# Reading an antibody interface with the DinI-like protein Z3305

The target is the DinI-like protein Z3305/ECs2939 from prophage CP-933V of Escherichia coli O157:H7.

Target sequence: MRVEICIAKEKITKMPNGAVDALKEELTRRISKRYDDVEVIVKATSNDGLSVTRTADKDSAKTFVQETLKDTWESADEWFVR

Starting antibody Fv, numbered sequentially along each chain: VH: EVQLLESGGGLVQPGGSLRLSCAASGFNVRRYTMSWVRQAPGKGLEWVSSINPLLTSGYYADSVKGRFTISRDNSKNTLYLQMNSLRAEDTAVYYCARIRFRGKYYDLISYVWGQGTTVTVSS VL: QAVLTQPASLSASPGASASLTCTLRSGINVGSYYIYWYQQKPGSPPQYLLRYKSDSDKQQGSGVPSRFSGSKDASANAGILLISGLQSEDEADYYCMISDNMIVVFGGGTKLTVL

Nothing here has been assayed: all structures and effects on binding are a model's predictions.

## The heavy-chain loops and light CDR3

The first design changes R to H at heavy position 102, in CDR3, and is predicted to weaken binding. Arginine forms salt bridges with E67, D71 and E74 on an acidic, helical stretch of the target. Histidine, shorter and mostly neutral, makes only a hydrogen bond to target D77, so reach and charge probably both matter. The start remains the running best.

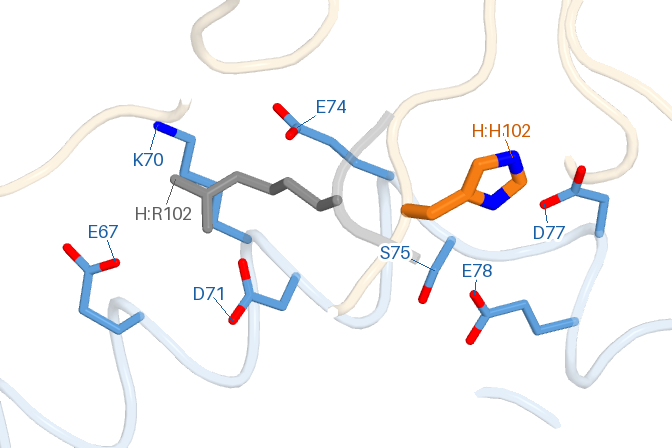
R to H at heavy position 102, with the old side chain gray, the new one orange and target residues, including E67, D71, E74 and D77, blue. Here and below, any dashes link polar atoms that lie close in one sampled model; a bond that most other predictions lack is treated as absent in the text.

Next, L to D at heavy positions 54 and 55 joins F to N at heavy position 101. The calculation strongly disfavors the set, which is dropped. In CDR2, heavy L54 nestles among target W73, A76, W79 and F80, and heavy L55 lies against target K14 and W73, while heavy F101 only grazes target E74. The mutant cannot be placed reliably on the target. Burying charges against a hydrophobic patch is a plausible cause, though no mutation is tested alone.

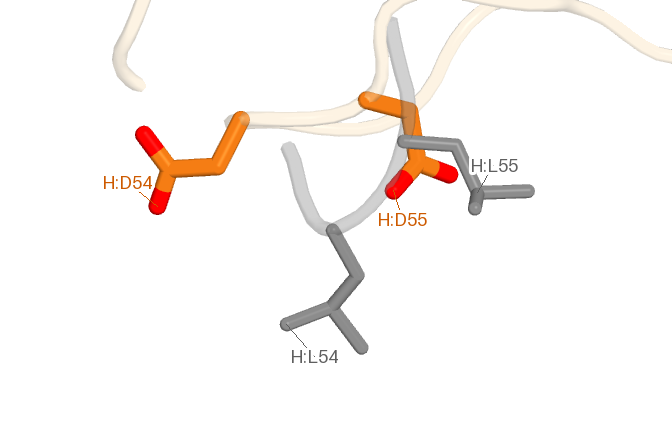
L to D at heavy positions 54 and 55, with the old binder overlaid on the new pose.

Changing N to D at light position 101, in CDR3, makes the antibody less likely to bind, by the model. The backbone hydrogen bond to target E74 survives, and aspartate gains a salt bridge to target K11, but it also sits near the negative target D48. That repulsion, along with shifted heavy-chain contacts, may outweigh the gain. Asparagine stays.

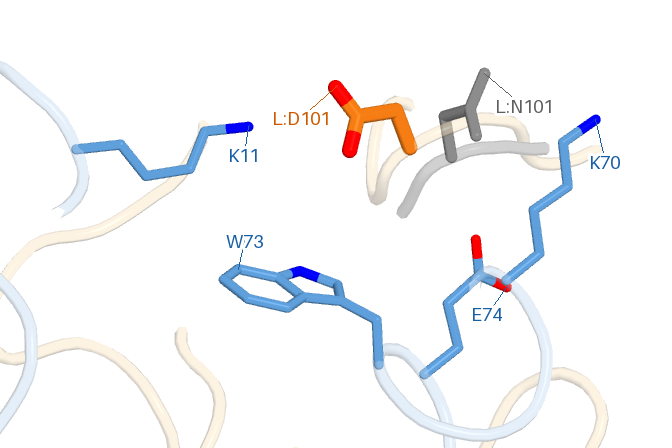
N to D at light position 101, beside target K11, K70, W73 and E74.

Within heavy CDR3, one design combines Y to L at position 106, L to K at position 108 and I to T at position 109. It is predicted to strengthen binding and becomes the running best. Heavy Y106 rests against target E78 beforehand, yet none of the new residues touches the target consistently. The contacts do not explain this result.

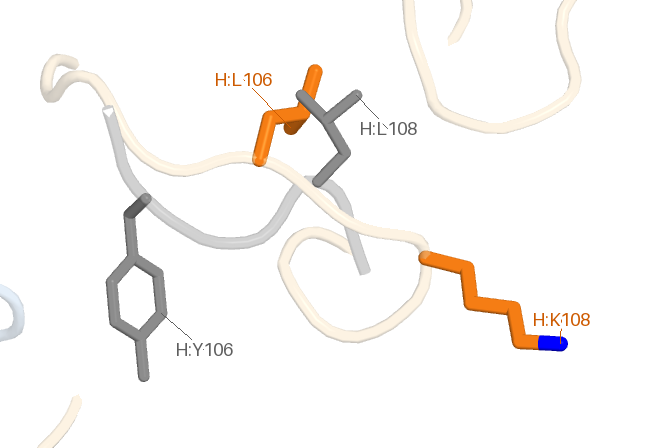
Y to L at heavy position 106 and L to K at heavy position 108, with the old binder overlaid on the new pose.

## The target's charged side chains

With K to H at light position 53, in CDR2, predicted binding weakens, so lysine is retained. It forms a salt bridge with target E67, whereas histidine makes no lasting contact. Heavy R102 also loses its bridge to target E74. Again, these acids seem to prefer a long, positive partner.

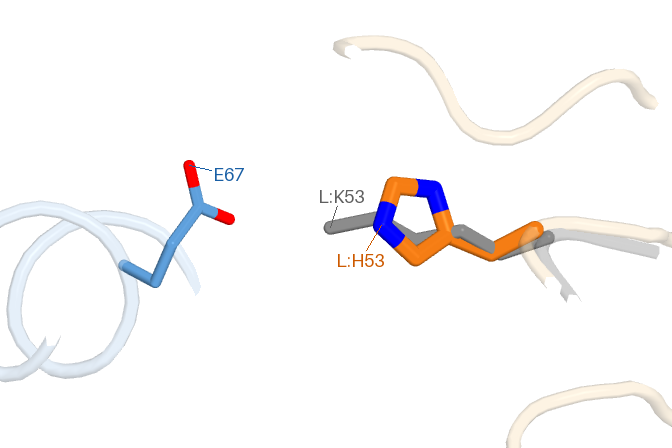
K to H at light position 53, with target E67.

Swapping L to Y at heavy position 55 leaves predicted binding about the same, and the running best stands. Tyrosine keeps leucine's contacts with target K14 and W73 and extends to K11, while light K53 loses its bridge to target E67. There appears to be room for a ring here, but no net reward.

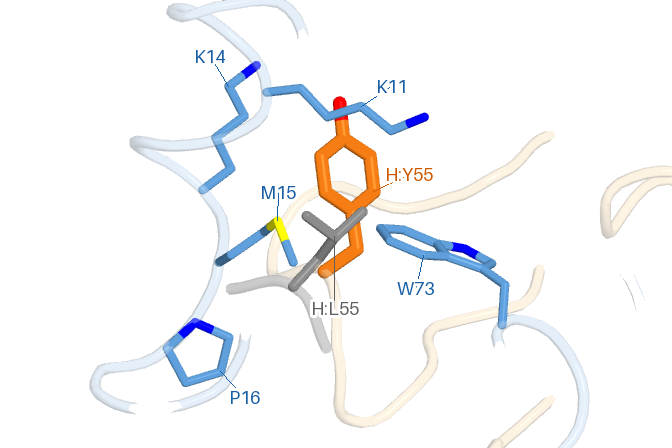
L to Y at heavy position 55, near target K11, K14 and W73.

The mutation R to Q at heavy position 100, in CDR3, is neither favored nor disfavored by the calculation and is not adopted. Salt bridges to target D77 and E78 give way to a hydrogen bond with E78. Those bridges may be worth little overall, since charged groups pay to shed water before they pair.

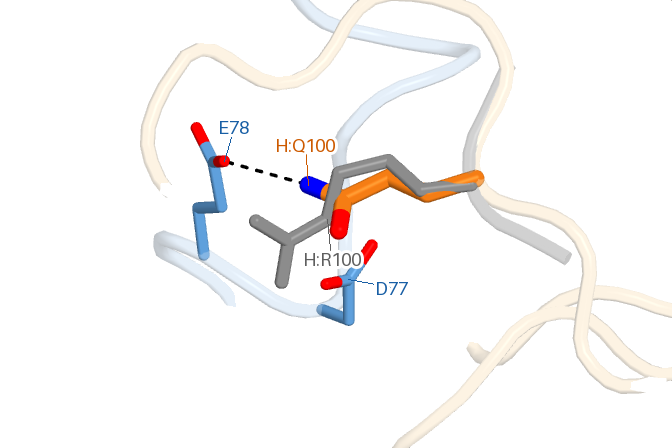
R to Q at heavy position 100, with target D77 and E78.

Another design makes Y to N at position 32, R to K at position 100 and R to H at position 102, all in the heavy chain. The model rates it less likely to bind, and it is set aside. In CDR1, heavy N32 merely brushes target D77, where tyrosine fits closely. Heavy K100 still bridges to target E78 but not D77, and heavy H102 trades arginine's salt bridges for a hydrogen bond to target E74. The first design makes position 102 a suspect, but the other mutations may contribute.

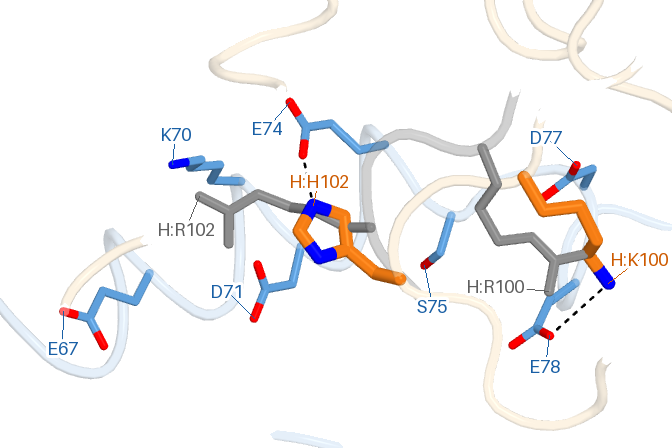
R to H at heavy position 102 and R to K at heavy position 100, with target residues including E67, D71, E74, D77 and E78.

Trying R to N at heavy position 100 makes no appreciable difference to predicted binding, so arginine remains. Like glutamine, asparagine replaces the salt bridges with a hydrogen bond to target E78, further evidence that this position can do without a charge.

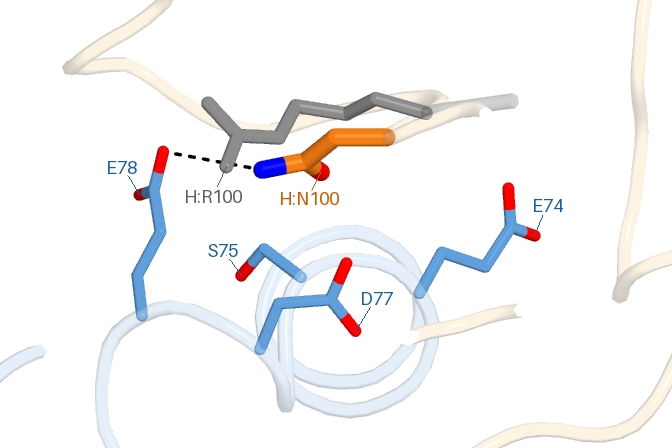
R to N at heavy position 100, near target E74, S75, D77 and E78.

## Heavy CDR2 and the patch around target W73

The calculation is next given N to I at heavy position 52, and favors it, making this the running best. Asparagine hydrogen-bonds to the backbone of target W73, while isoleucine presses against that residue instead. Beside a large aromatic side chain, nonpolar contact is probably worth more than a hydrogen bond that water could also supply.

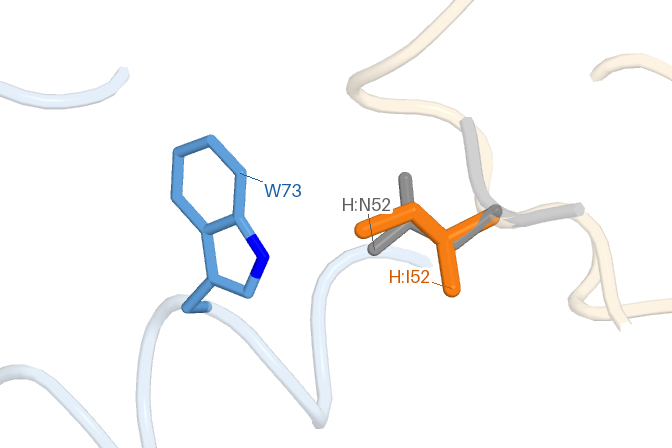
N to I at heavy position 52, beside target W73.

Next door, P to Y at heavy position 53 is predicted to weaken binding greatly, and proline stays. Tyrosine keeps proline's contacts with target A76 and D77, reaches F80 and R82, and hydrogen-bonds to the F80 backbone. However, heavy L54 loses touch with target W79, and heavy L55 with target K14 and W73. Added bulk, or the loss of proline's rigidity, may unseat the neighboring leucines.

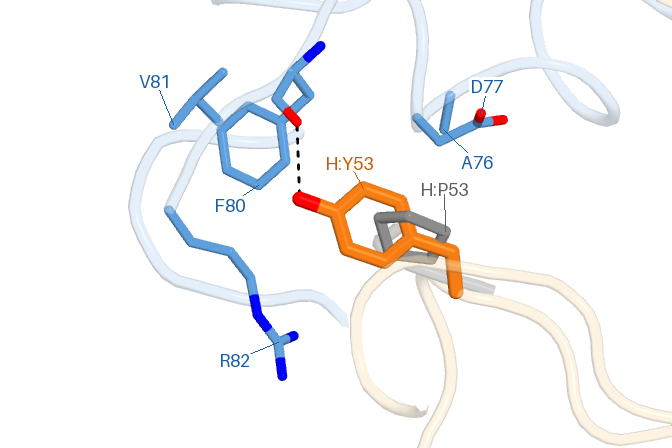
P to Y at heavy position 53, with target A76, D77, F80, V81 and R82.

## Around target E74 to E78

Changing F to Y at heavy position 101 is disfavored by the calculation and goes no further. Phenylalanine skims target E74 and S75, but tyrosine holds no regular contact, and heavy R102 no longer lies closely against target D71. The added hydroxyl may nudge the loop, although such faint contacts offer little explanation.

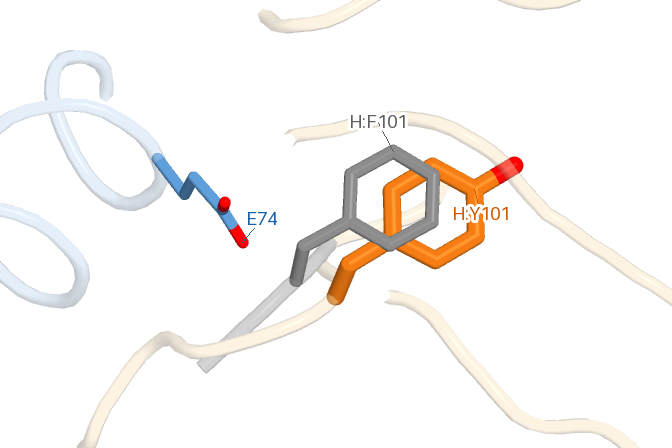
F to Y at heavy position 101, with target E74.

The following design combines T to E at heavy position 56, R to P at heavy position 100 and N to D at light position 101. It is less likely to bind, by the model, and the running best is unchanged. Heavy E56 keeps the backbone pairing with target K14 and gains a salt bridge to target R82, but loses threonine's other contacts with K14. Heavy P100 gives up arginine's hold on target D77 and E78. Light D101 bridges to target K70 and keeps its backbone bond to target E74, but brings a like charge near that acid. The cost cannot be assigned to any one mutation.

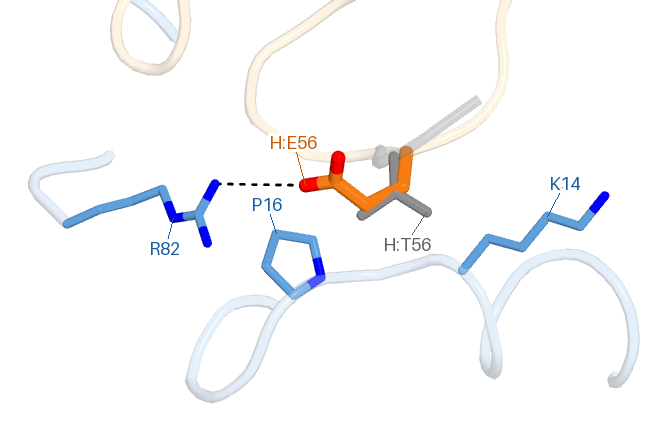
T to E at heavy position 56, near target K14, P16 and R82.

On its own, R to Y at heavy position 100 lowers predicted binding and is not kept. Tyrosine lies against target D77 and E78 and, in place of the salt bridges, hydrogen-bonds to E78. Glutamine and asparagine make that trade without penalty, so the ring's bulk is the likelier problem. Consistent with that, heavy R102 loses its bridge to target E67, and heavy P53 its contact with target D77.

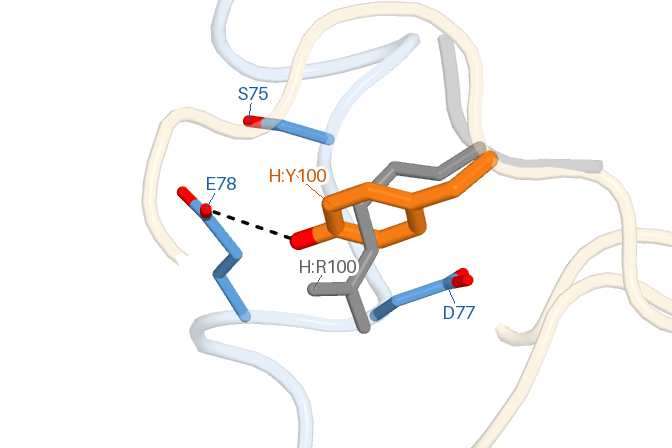
R to Y at heavy position 100, with target S75, D77 and E78.

Substituting G to Q at heavy position 103 is predicted to strengthen binding, and the mutation joins the running best. Glycine hardly reaches target S75 and E78, whereas glutamine fits against S75, D77 and E78 and hydrogen-bonds to D77. Heavy R102 gains a backbone pairing with target E74, although heavy R100 loses its salt bridges. A neutral, polar side chain seems to fill unused space here.

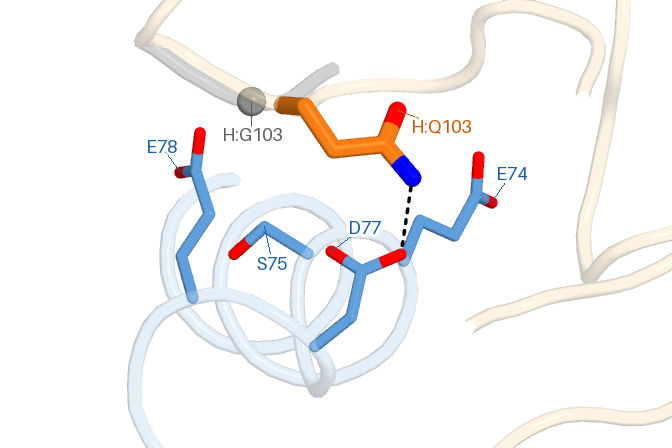
G to Q at heavy position 103, beside target E74, S75, D77 and E78.

With R to N at heavy position 102, the model finds the antibody far less likely to bind, so arginine is kept. Its network across target E67, K70, D71 and E74 shrinks to a hydrogen bond with E74, and light K53 also lets go of target E67. As with histidine, a shorter side chain without a firm positive charge apparently cannot span these acids.

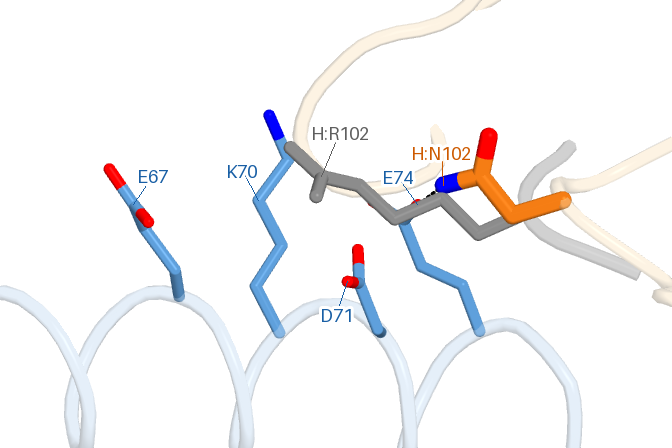
R to N at heavy position 102, with target E67, K70, D71 and E74.

## Heavy CDR2 beside target K14

Changing L to V at heavy position 55 leaves predicted binding essentially level, and leucine stays. Valine retains the contact with target W73 but loses those with K11 and K14, while heavy L54 picks up target M15. Leucine, tyrosine and valine all touch target W73, which may be the contact that counts here.

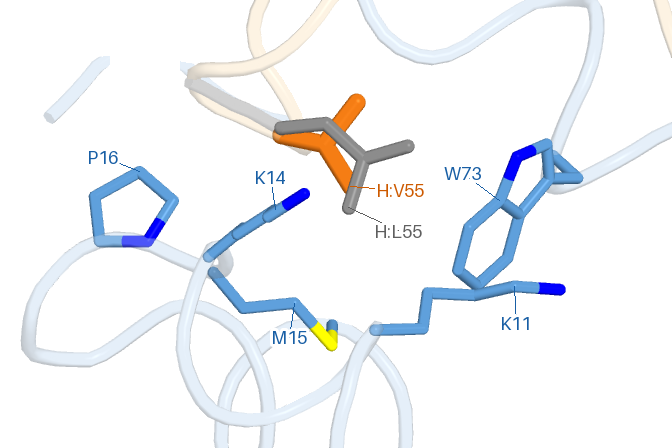
L to V at heavy position 55, near target K11, K14, M15, P16 and W73.

## The whole interface

The best design overall carries N to I at position 52, G to Q at position 103, Y to L at position 106, L to K at position 108 and I to T at position 109, all in the heavy chain. The calculation strongly favors it over the start and models its interface with confidence.

Final sequence: VH: EVQLLESGGGLVQPGGSLRLSCAASGFNVRRYTMSWVRQAPGKGLEWVSSIIPLLTSGYYADSVKGRFTISRDNSKNTLYLQMNSLRAEDTAVYYCARIRFRQKYLDKTSYVWGQGTTVTVSS VL: QAVLTQPASLSASPGASASLTCTLRSGINVGSYYIYWYQQKPGSPPQYLLRYKSDSDKQQGSGVPSRFSGSKDASANAGILLISGLQSEDEADYYCMISDNMIVVFGGGTKLTVL

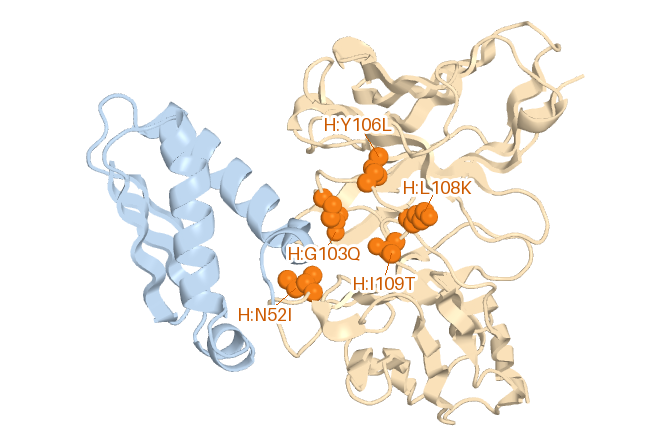
The final complex, with the target pale blue, the binder pale orange and side chains that differ from the start as orange spheres.

The predictions favor a binder that covers both an acidic stretch and a hydrophobic patch. Target E67, D71 and E74 call for long, positive side chains, above all arginine at heavy position 102, supported by lysine at light position 53. Near target D77 and E78, neutral polar groups serve: glutamine is favored at heavy position 103, and heavy position 100 accepts glutamine or asparagine as well as arginine. Target W73, A76, W79 and F80 suit a nonpolar heavy CDR2 built on I52, P53 and L54, with latitude in size at position 55. Heavy L106, K108 and T109 are supported only as a group.

The model disfavors shorter, neutral residues at heavy position 102 and light position 53, tyrosine at heavy positions 53, 100 and 101, and aspartate at light position 101. Acids facing the hydrophobic patch are probably best avoided too. Extra contacts appear to help predicted binding only when the heavy CDR2 leucines and heavy R102 stay well seated.